# Reshaping a minibinder against RuvC

A lone tryptophan sits on a helix at this site, alongside leucines, several arginines and an accessible strand edge. The target is the crossover junction endodeoxyribonuclease RuvC from an unclassified Candidatus Dependentiae, and a 69-residue minibinder meets it with a four-stranded sheet. Every structure and outcome here comes from prediction, not measurement.

Target sequence: MSNEARVILGVDPGFVSAGFGVIRLFEKRAELLESGVLAQSSQTTIPARIERFHDFMAEKITTYSVTDLALETPFLGKNAQNFLKLGYLRGVLLLLGQRQGLIIHEFSPREIKLLITGSGRAEKEQVARVLLRLFPSLMMPRKLDATDAVAVALCGLWQLQQKFSLAAR

Starting binder: MEVYLFVAINGDDIVDIITLEDEEDLEERAKSVLDELADEADRVLAYRLEIDDDGESTILDRYVVDKDD

Folding the sequences together gives this model.
Amino acid sequence: MSNEARVILGVDPGFVSAGFGVIRLFEKRAELLESGVLAQSSQTTIPARIERFHDFMAEKITTYSVTDLALETPFLGKNAQNFLKLGYLRGVLLLLGQRQGLIIHEFSPREIKLLITGSGRAEKEQVARVLLRLFPSLMMPRKLDATDAVAVALCGLWQLQQKFSLAAR
Amino acid sequence: MEVYLFVAINGDDIVDIITLEDEEDLEERAKSVLDELADEADRVLAYRLEIDDDGESTILDRYVVDKDD
Repeated sequence: MSNEARVILGVDPGFVSAGFGVIRLFEKRAELLESGVLAQSSQTTIPARIERFHDFMAEKITTYSVTDLALETPFLGKNAQNFLKLGYLRGVLLLLGQRQGLIIHEFSPREIKLLITGSGRAEKEQVARVLLRLFPSLMMPRKLDATDAVAVALCGLWQLQQKFSLAAR
Repeated sequence: MEVYLFVAINGDDIVDIITLEDEEDLEERAKSVLDELADEADRVLAYRLEIDDDGESTILDRYVVDKDD
């Protein structure tokens, strides 16, 4: 048990651009294995984009032997249409996680900012600056969608280290 | 090479982000950083990192200190 790695897949869903980050926790050491963006053409149908999103994330789960899925909680913002559309992708991820036996972690935007920077009111750019210093290989602000996914993956890791290593005993 | 990363906070505002090469205990160093910034910050979030020659990073530890701890 204590010798097993935990591998957290963080996802920032999007129909045009979806971010992901994969972080491995082993013997209290955390490293970023991969991060990136699944970009999709706005010209493809919604069902085709959902299928490609599913297949892409399923492949990451298999490739890295993912054990945990980390997501931002659904939050109704000012764009209700975008919220509803992202619900399709979140449903896909939840089903994938359930069928693969993954532990699912959800965090609010405030929790993510607080855990990463120490301030729940941090600006997204401040969160990105901290992440780039934690993982210099993330480079370039043009990967902002991947940065959000890496942030939520890291939150999953911190939750495991703080709650489960101490409290679960 | 071990590197420490500190995020200094006052209330809800990030007031500084500091990187140091260091070998001291993370908790003791985080408290020292907060003491140096006592009139500007009330919280420090600290990370201990190992960065290899290729620039790949591993997070080794994390600590939070508040002024009233």

Each design modifies the template, the best binder so far. Residues numbered above 100 are the target's; lower numbers are the binder's unless marked otherwise.

## Design 1: Leu49 to Phe, Arg62 to Asp

Leu49 rests against Leu134, while Arg62 lies on Trp158 and hydrogen-bonds to the Leu115 backbone. Predicted affinity falls. Phe49 additionally reaches Arg133, and Asp62 trades both old contacts for a salt bridge with Lys163, probably a poor exchange.

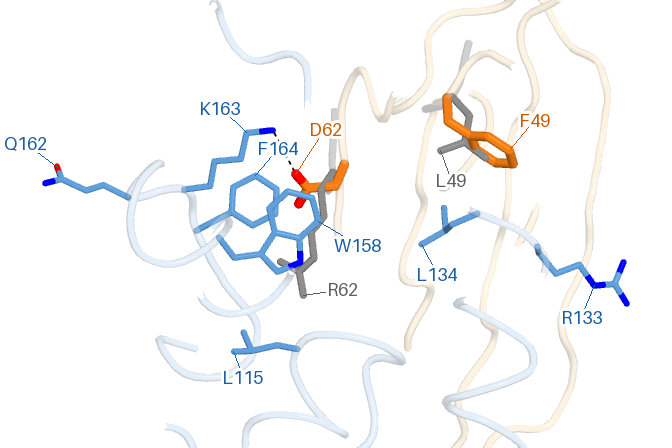
Arg62 to Asp and Leu49 to Phe, with old side chains gray, new ones orange, and target residues including Leu134, Trp158 and Lys163 blue. The close-ups each come from a single predicted structure, whose polar contacts are dashed; the discussion ignores those that don't recur across predictions.

## Design 2: Asp12 to Asn, Glu56 to Ile

Asp12, in a loop, forms a salt bridge with Arg121; Glu56 grazes Ser137. The calculations indicate that these substitutions disfavor the complex. Asn12 keeps the backbone hydrogen bond to Ser119 but lacks the charge, so the lost bridge is the likely cost.

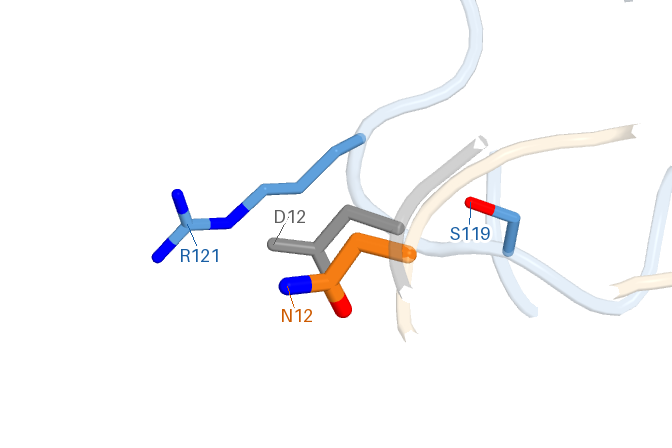
Asp12 to Asn beside target Ser119 and Arg121.

## Design 3: Ile17 to Asp, Thr19 to Tyr, Gly55 to Trp, Glu56 to Tyr

On strand 2, Ile17 leans on Arg129 and Arg133, and Thr19 hydrogen-bonds to Arg133. Gly55 and Glu56 skim Pro136 and Ser137. In the model, this looks like a far worse binder. No reliable pose emerges; losing the isoleucine's packing or adding bulky rings could be responsible.

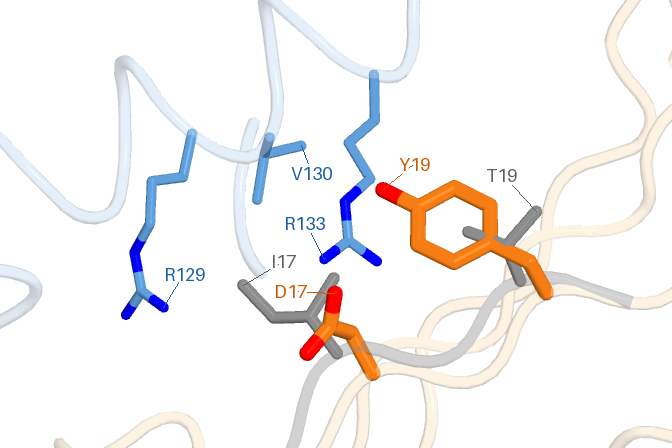
Ile17 to Asp and Thr19 to Tyr, overlaid on the template's pose near target Arg129, Val130 and Arg133.

## Design 4: Ile9 to Ser, Leu45 to Asn

Ile9 and Leu45 cover Gly118, with Leu45 also touching Thr117. Making both polar is predicted to compromise binding. Each gains a hydrogen bond to target backbone, but Arg43 and Tyr47 each lose one. The new bonds probably cannot repay the lost nonpolar cover.

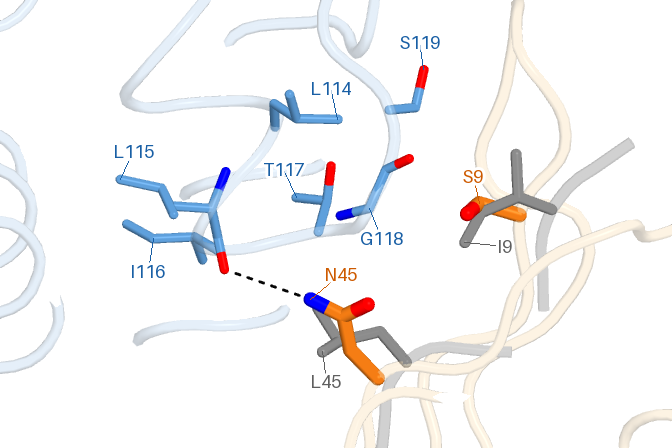
Leu45 to Asn and Ile9 to Ser near target Leu115, Thr117 and Gly118.

## Design 5: Arg43 to Asn, Leu49 to Glu, Glu56 to Thr, Ile59 to Asp

Arg43 hydrogen-bonds to the Gly118 backbone, Leu49 touches Leu134, and Glu56 is peripheral. Ile59, on strand 4, nestles among Leu134, Phe135, Leu154 and Trp158. Recognition is expected to deteriorate sharply. The binder cannot be placed confidently, plausibly because two carboxylates would face a hydrophobic patch.

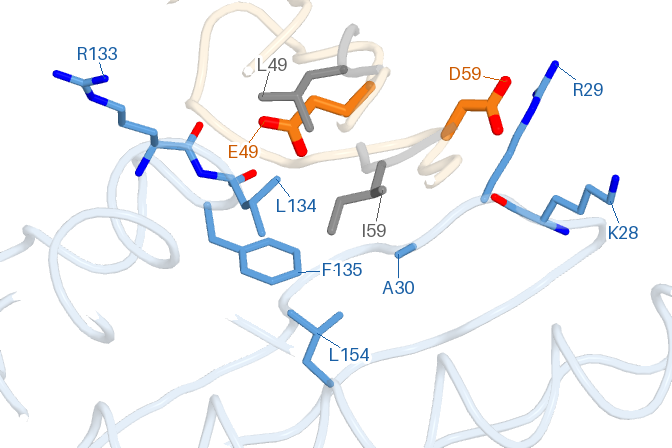
Ile59 to Asp and Leu49 to Glu with target Leu134, Phe135 and Leu154.

## Design 6: Leu5 to Val, Thr19 to Asp, Glu27 to Arg, Glu50 to Asp

Leu5 touches Arg133 and Leu134, Thr19 bonds to Arg133, and Glu50 pairs with target Arg29; helical Glu27 has no steady partner. Modelled binding is essentially unaffected, so the template stays. Val5 keeps only Arg133, and Asp19 gains a salt bridge there while Asp50 loses its own, perhaps balancing out.

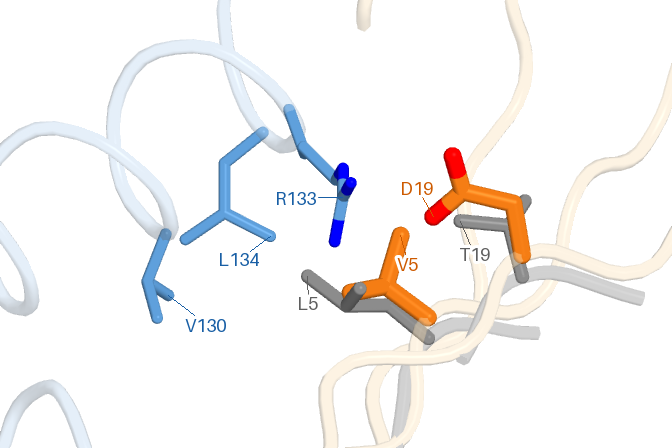
Leu5 to Val and Thr19 to Asp near target Arg133 and Leu134.

## Design 7: Ile9 to Met, Asp12 to Asn, Ile18 to Leu, Leu60 to Phe

Ile9 covers Gly118, Asp12 pairs with Arg121, Ile18 grazes Arg133, and Leu60 lies against target Arg29. Computed affinity drops. Phe60 keeps its partner, but Met9 leaves Gly118 and Asn12 again forfeits the salt bridge; either loss could matter.

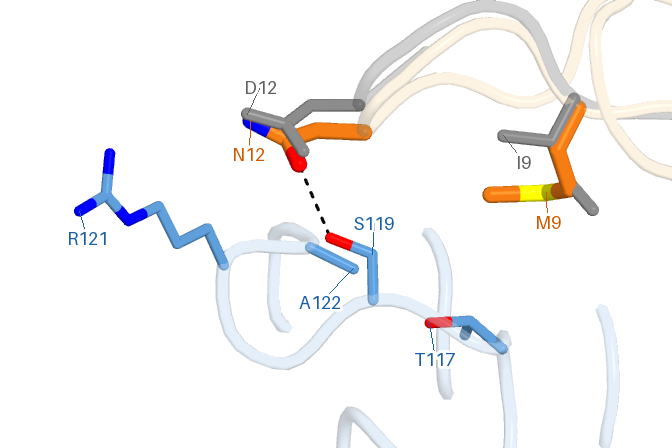
Asp12 to Asn and Ile9 to Met near target Thr117, Ser119 and Arg121, with the template overlaid on the new pose.

## Design 8: Val7 to Ile, Arg43 to Glu

Val7, on strand 1, just reaches Thr117 and Val130; Arg43, on strand 3, bonds to the Gly118 backbone. By calculation, complex formation becomes less favorable. Ile7 packs more closely, but glutamate cannot donate a hydrogen bond to a carbonyl, which likely outweighs that gain.

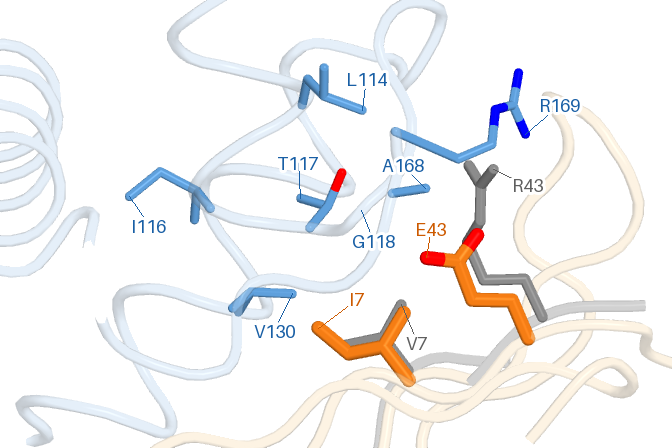
Val7 to Ile and Arg43 to Glu near target Thr117, Gly118 and Val130.

## Design 9: Ile17 to Phe, Arg43 to Ala, Tyr47 to Phe, Ser57 to Phe

Ile17 rests on Arg129 and Arg133. The others hydrogen-bond to target backbone: Arg43 at Gly118, Tyr47 at Leu115 and Ile116, Ser57 at Leu134. This variant looks much worse in prediction. Its pose is uncertain, but removing three donor side chains is a plausible cause.

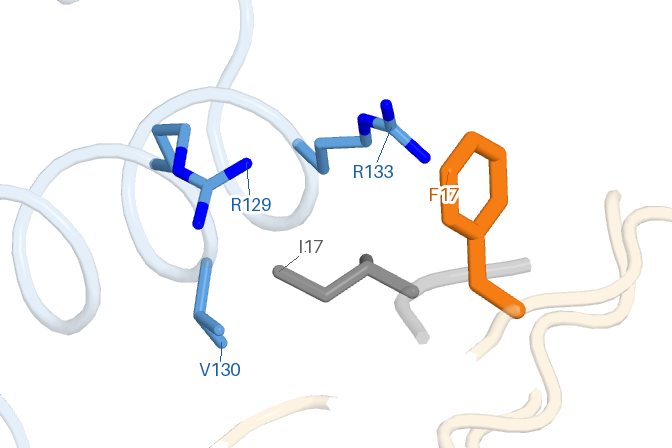
Ile17 to Phe, overlaid on the template's pose near target Arg129, Val130 and Arg133.

## Design 10: Ile18 to Phe, Glu27 to Arg

Ile18 only brushes Arg133, and Glu27 makes no lasting contact. Binding would probably improve, by the model's estimate, and this becomes the template. Phe18 has no steady partner and Arg27 approaches the like-charged Arg169, so their contacts do not explain the gain. Elsewhere, Ile14 gains Ser119 and Ile17 gains Val130, while Leu45 loses Gly118 and Tyr47 its Leu115 bond, suggesting that the sheet resettles.

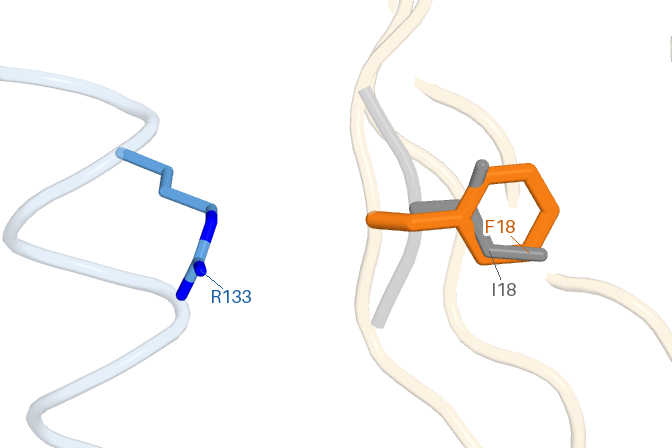
Ile18 to Phe near target Arg133.

## Design 11: Lys31 to Tyr, Glu56 to Gln, Arg62 to Gln, Tyr63 to Gln

Of these, only Arg62 engages firmly, at Leu115 and Trp158. Predicted recognition continues about unaltered, and the template stays. Gln62 retains Trp158, unlike the earlier aspartate, and a new bond from Gln56 to the backbone of target Leu32 may offset the lost Leu115 bond.

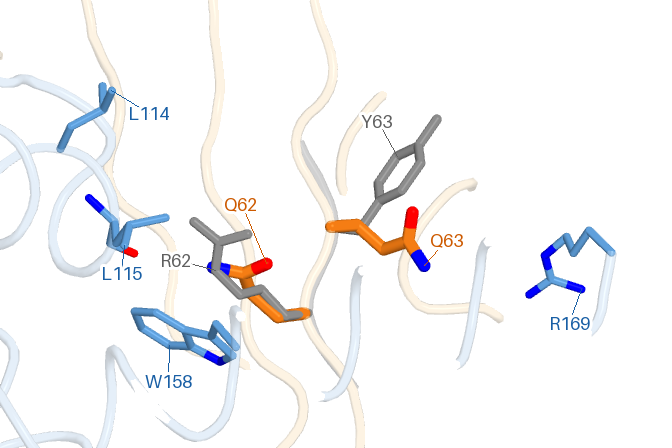
Arg62 to Gln and Tyr63 to Gln with target Leu115 and Trp158.

## Design 12: Leu5 to Phe, Tyr47 to Phe, Leu49 to Lys, Leu60 to His

Leu5, Tyr47 and Leu49 surround Leu134, and Leu60 touches target Arg29. According to the model, binding decreases greatly. Without a trustworthy pose, the suspects are crowding, a charge beside Leu134, and loss of the tyrosine hydroxyl that bonds to Ile116.

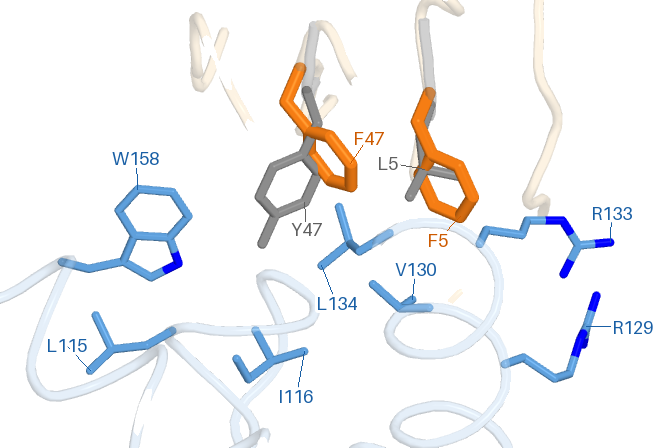
Tyr47 to Phe and Leu5 to Phe, overlaid on the template's pose near target Ile116, Leu134 and Trp158.

## Design 13: Asp12 to Leu, Leu60 to Gln

Asp12 pairs with Arg121, and Leu60 flanks target Arg29. Predicted affinity goes down. Gln60 adds a hydrogen bond to its arginine, and Leu12 preserves everything except the salt bridge, again implicating the missing charge.

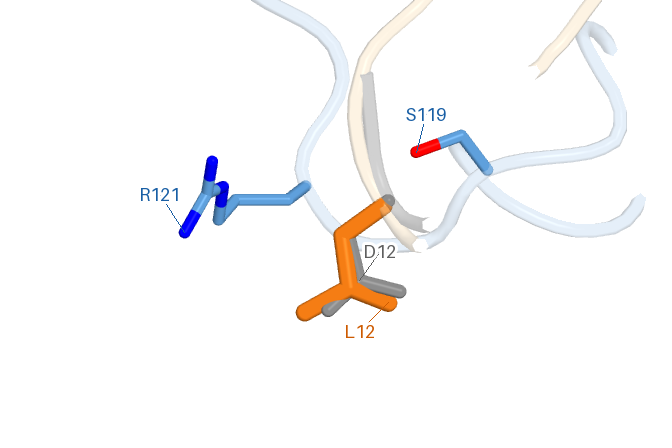
Asp12 to Leu beside target Ser119 and Arg121.

## Design 14: Leu5 to Val, Ile14 to Val, Thr19 to Ser, Arg29 to Ala

Leu5 touches Arg133 and Leu134; Ile14 spans Thr117, Ser119 and Gln126. Thr19 now merely grazes Arg133, and the binder's own Arg29 has no steady partner. The calculations indicate that this set favors the complex, making it the template. Val5 keeps both contacts, Val14 gains a backbone hydrogen bond to Gln126, and Ser19 bonds to Arg133. Smaller side chains may let the sheet sit closer, though no substitution is tested alone.

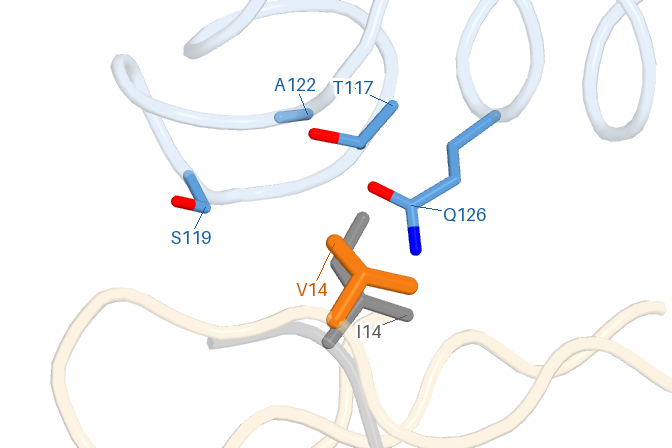
Ile14 to Val among target Thr117, Ser119 and Gln126.

## Design 15: Val7 to Thr, Glu50 to Asp

Val7 now sits against Thr117 and Val130, and Glu50 pairs with target Arg29. The modelled variant looks neither better nor worse and is set aside. Thr7, shaped like valine, gives up Val130 but bonds to the Thr117 backbone, possibly compensating; Asp50 loses the bridge.

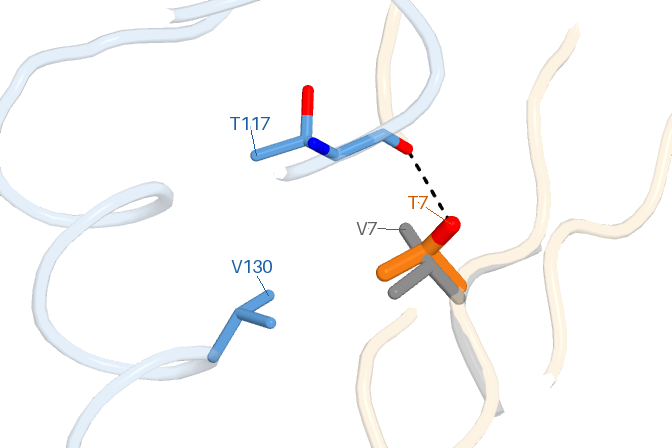
Val7 to Thr near target Thr117 and Val130.

## Design 16: Ser19 to Asp, Glu50 to Asp

Ser19 bonds to Arg133, and Glu50 reaches target Arg29. Predicted binding is virtually untouched, so neither substitution is kept. As in design 6, Asp19 forms a salt bridge with Arg133 while the shorter Asp50 loses contact, apparently an even trade.

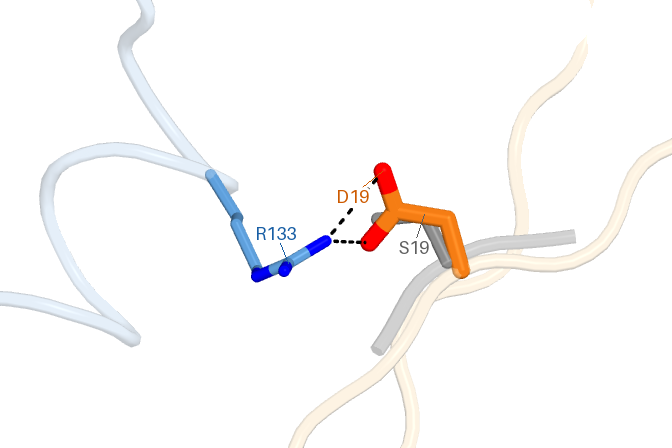
Ser19 to Asp beside target Arg133.

## Design 17: Val7 to Gln, Asp12 to Leu, Tyr47 to Ile, Glu50 to Arg

Val7 touches Thr117 and Val130, Tyr47 bonds to Ile116, and both acids pair with target arginines. Recognition is predicted to deteriorate severely. Gln7 picks up a bond to the Ile116 backbone as Ile47 drops one, but both salt bridges vanish and Arg50 confronts target Arg29. These penalties probably accumulate.

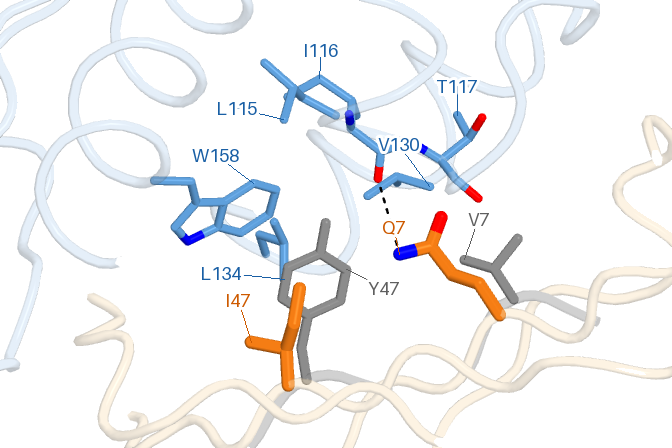
Tyr47 to Ile and Val7 to Gln near target Ile116, Thr117, Leu134 and Trp158.

## Design 18: Ser57 to Lys, Ile59 to Arg, Leu60 to Val, Arg62 to His

Ser57 and Arg62 bond to target backbone, Leu60 touches target Arg29, and Ile59 fills the hydrophobic patch while pairing backbones with target Ala30. The model shows a large decrease in binding. His62 holds Trp158 and backbone pairing shifts to Thr58, but Lys57 loses the Leu134 bond and Arg59 ends up near the like-charged target Lys28. Vacating the patch is likely the main cost.

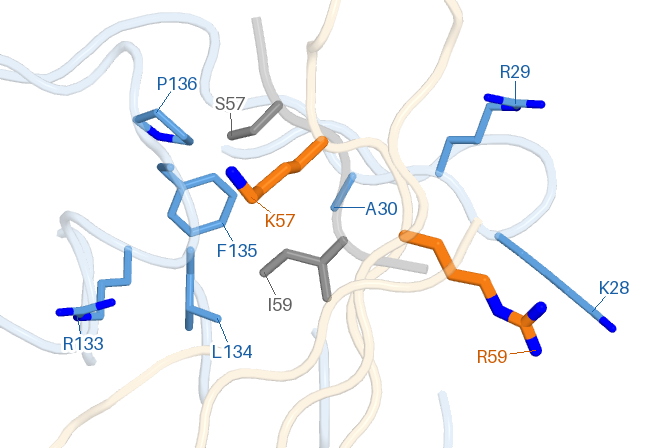
Ile59 to Arg and Ser57 to Lys near target Lys28, Ala30 and Leu134.

## What this target wants

Design 14 is the best overall, with a confident interface and predicted binding far better than the start. It carries Phe18 and Arg27 from design 10, plus Val5, Val14, Ser19 and Ala29.

Final binder: MEVYVFVAINGDDVVDIFSLEDEEDLREAAKSVLDELADEADRVLAYRLEIDDDGESTILDRYVVDKDD

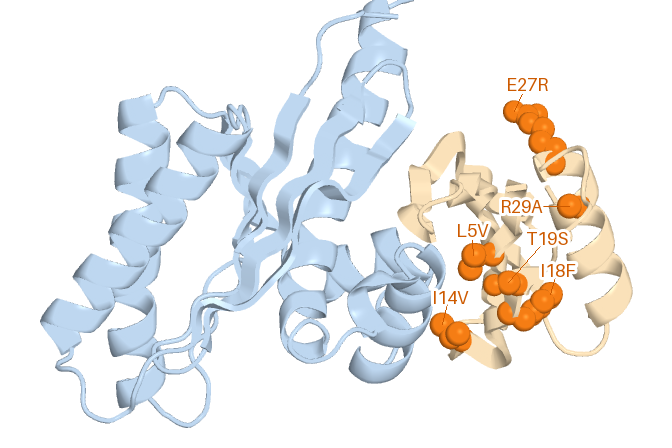
The final complex, with the target pale blue, the binder pale orange and substituted side chains as orange spheres.

Because substitutions always come in groups, individual preferences are inferences. The predictions favor a hydrophobic center: Ile59 against Leu134, Phe135, Leu154 and Trp158, supported by Leu49 and Tyr47. Around it they favor donors to target backbone at Arg43, Tyr47 and Ser57, and an aspartate at position 12 facing Arg121. Aliphatic residues suit positions 9, 17 and 45, and valine suffices at 5 and 14.

There is latitude for serine or aspartate at 19, valine or threonine at 7, either acid at 50, and arginine or glutamine at 62. The predictions argue against charges at 49 or 59, aspartate or phenylalanine at 17, stripping the backbone-binding donors, and neutralizing Asp12.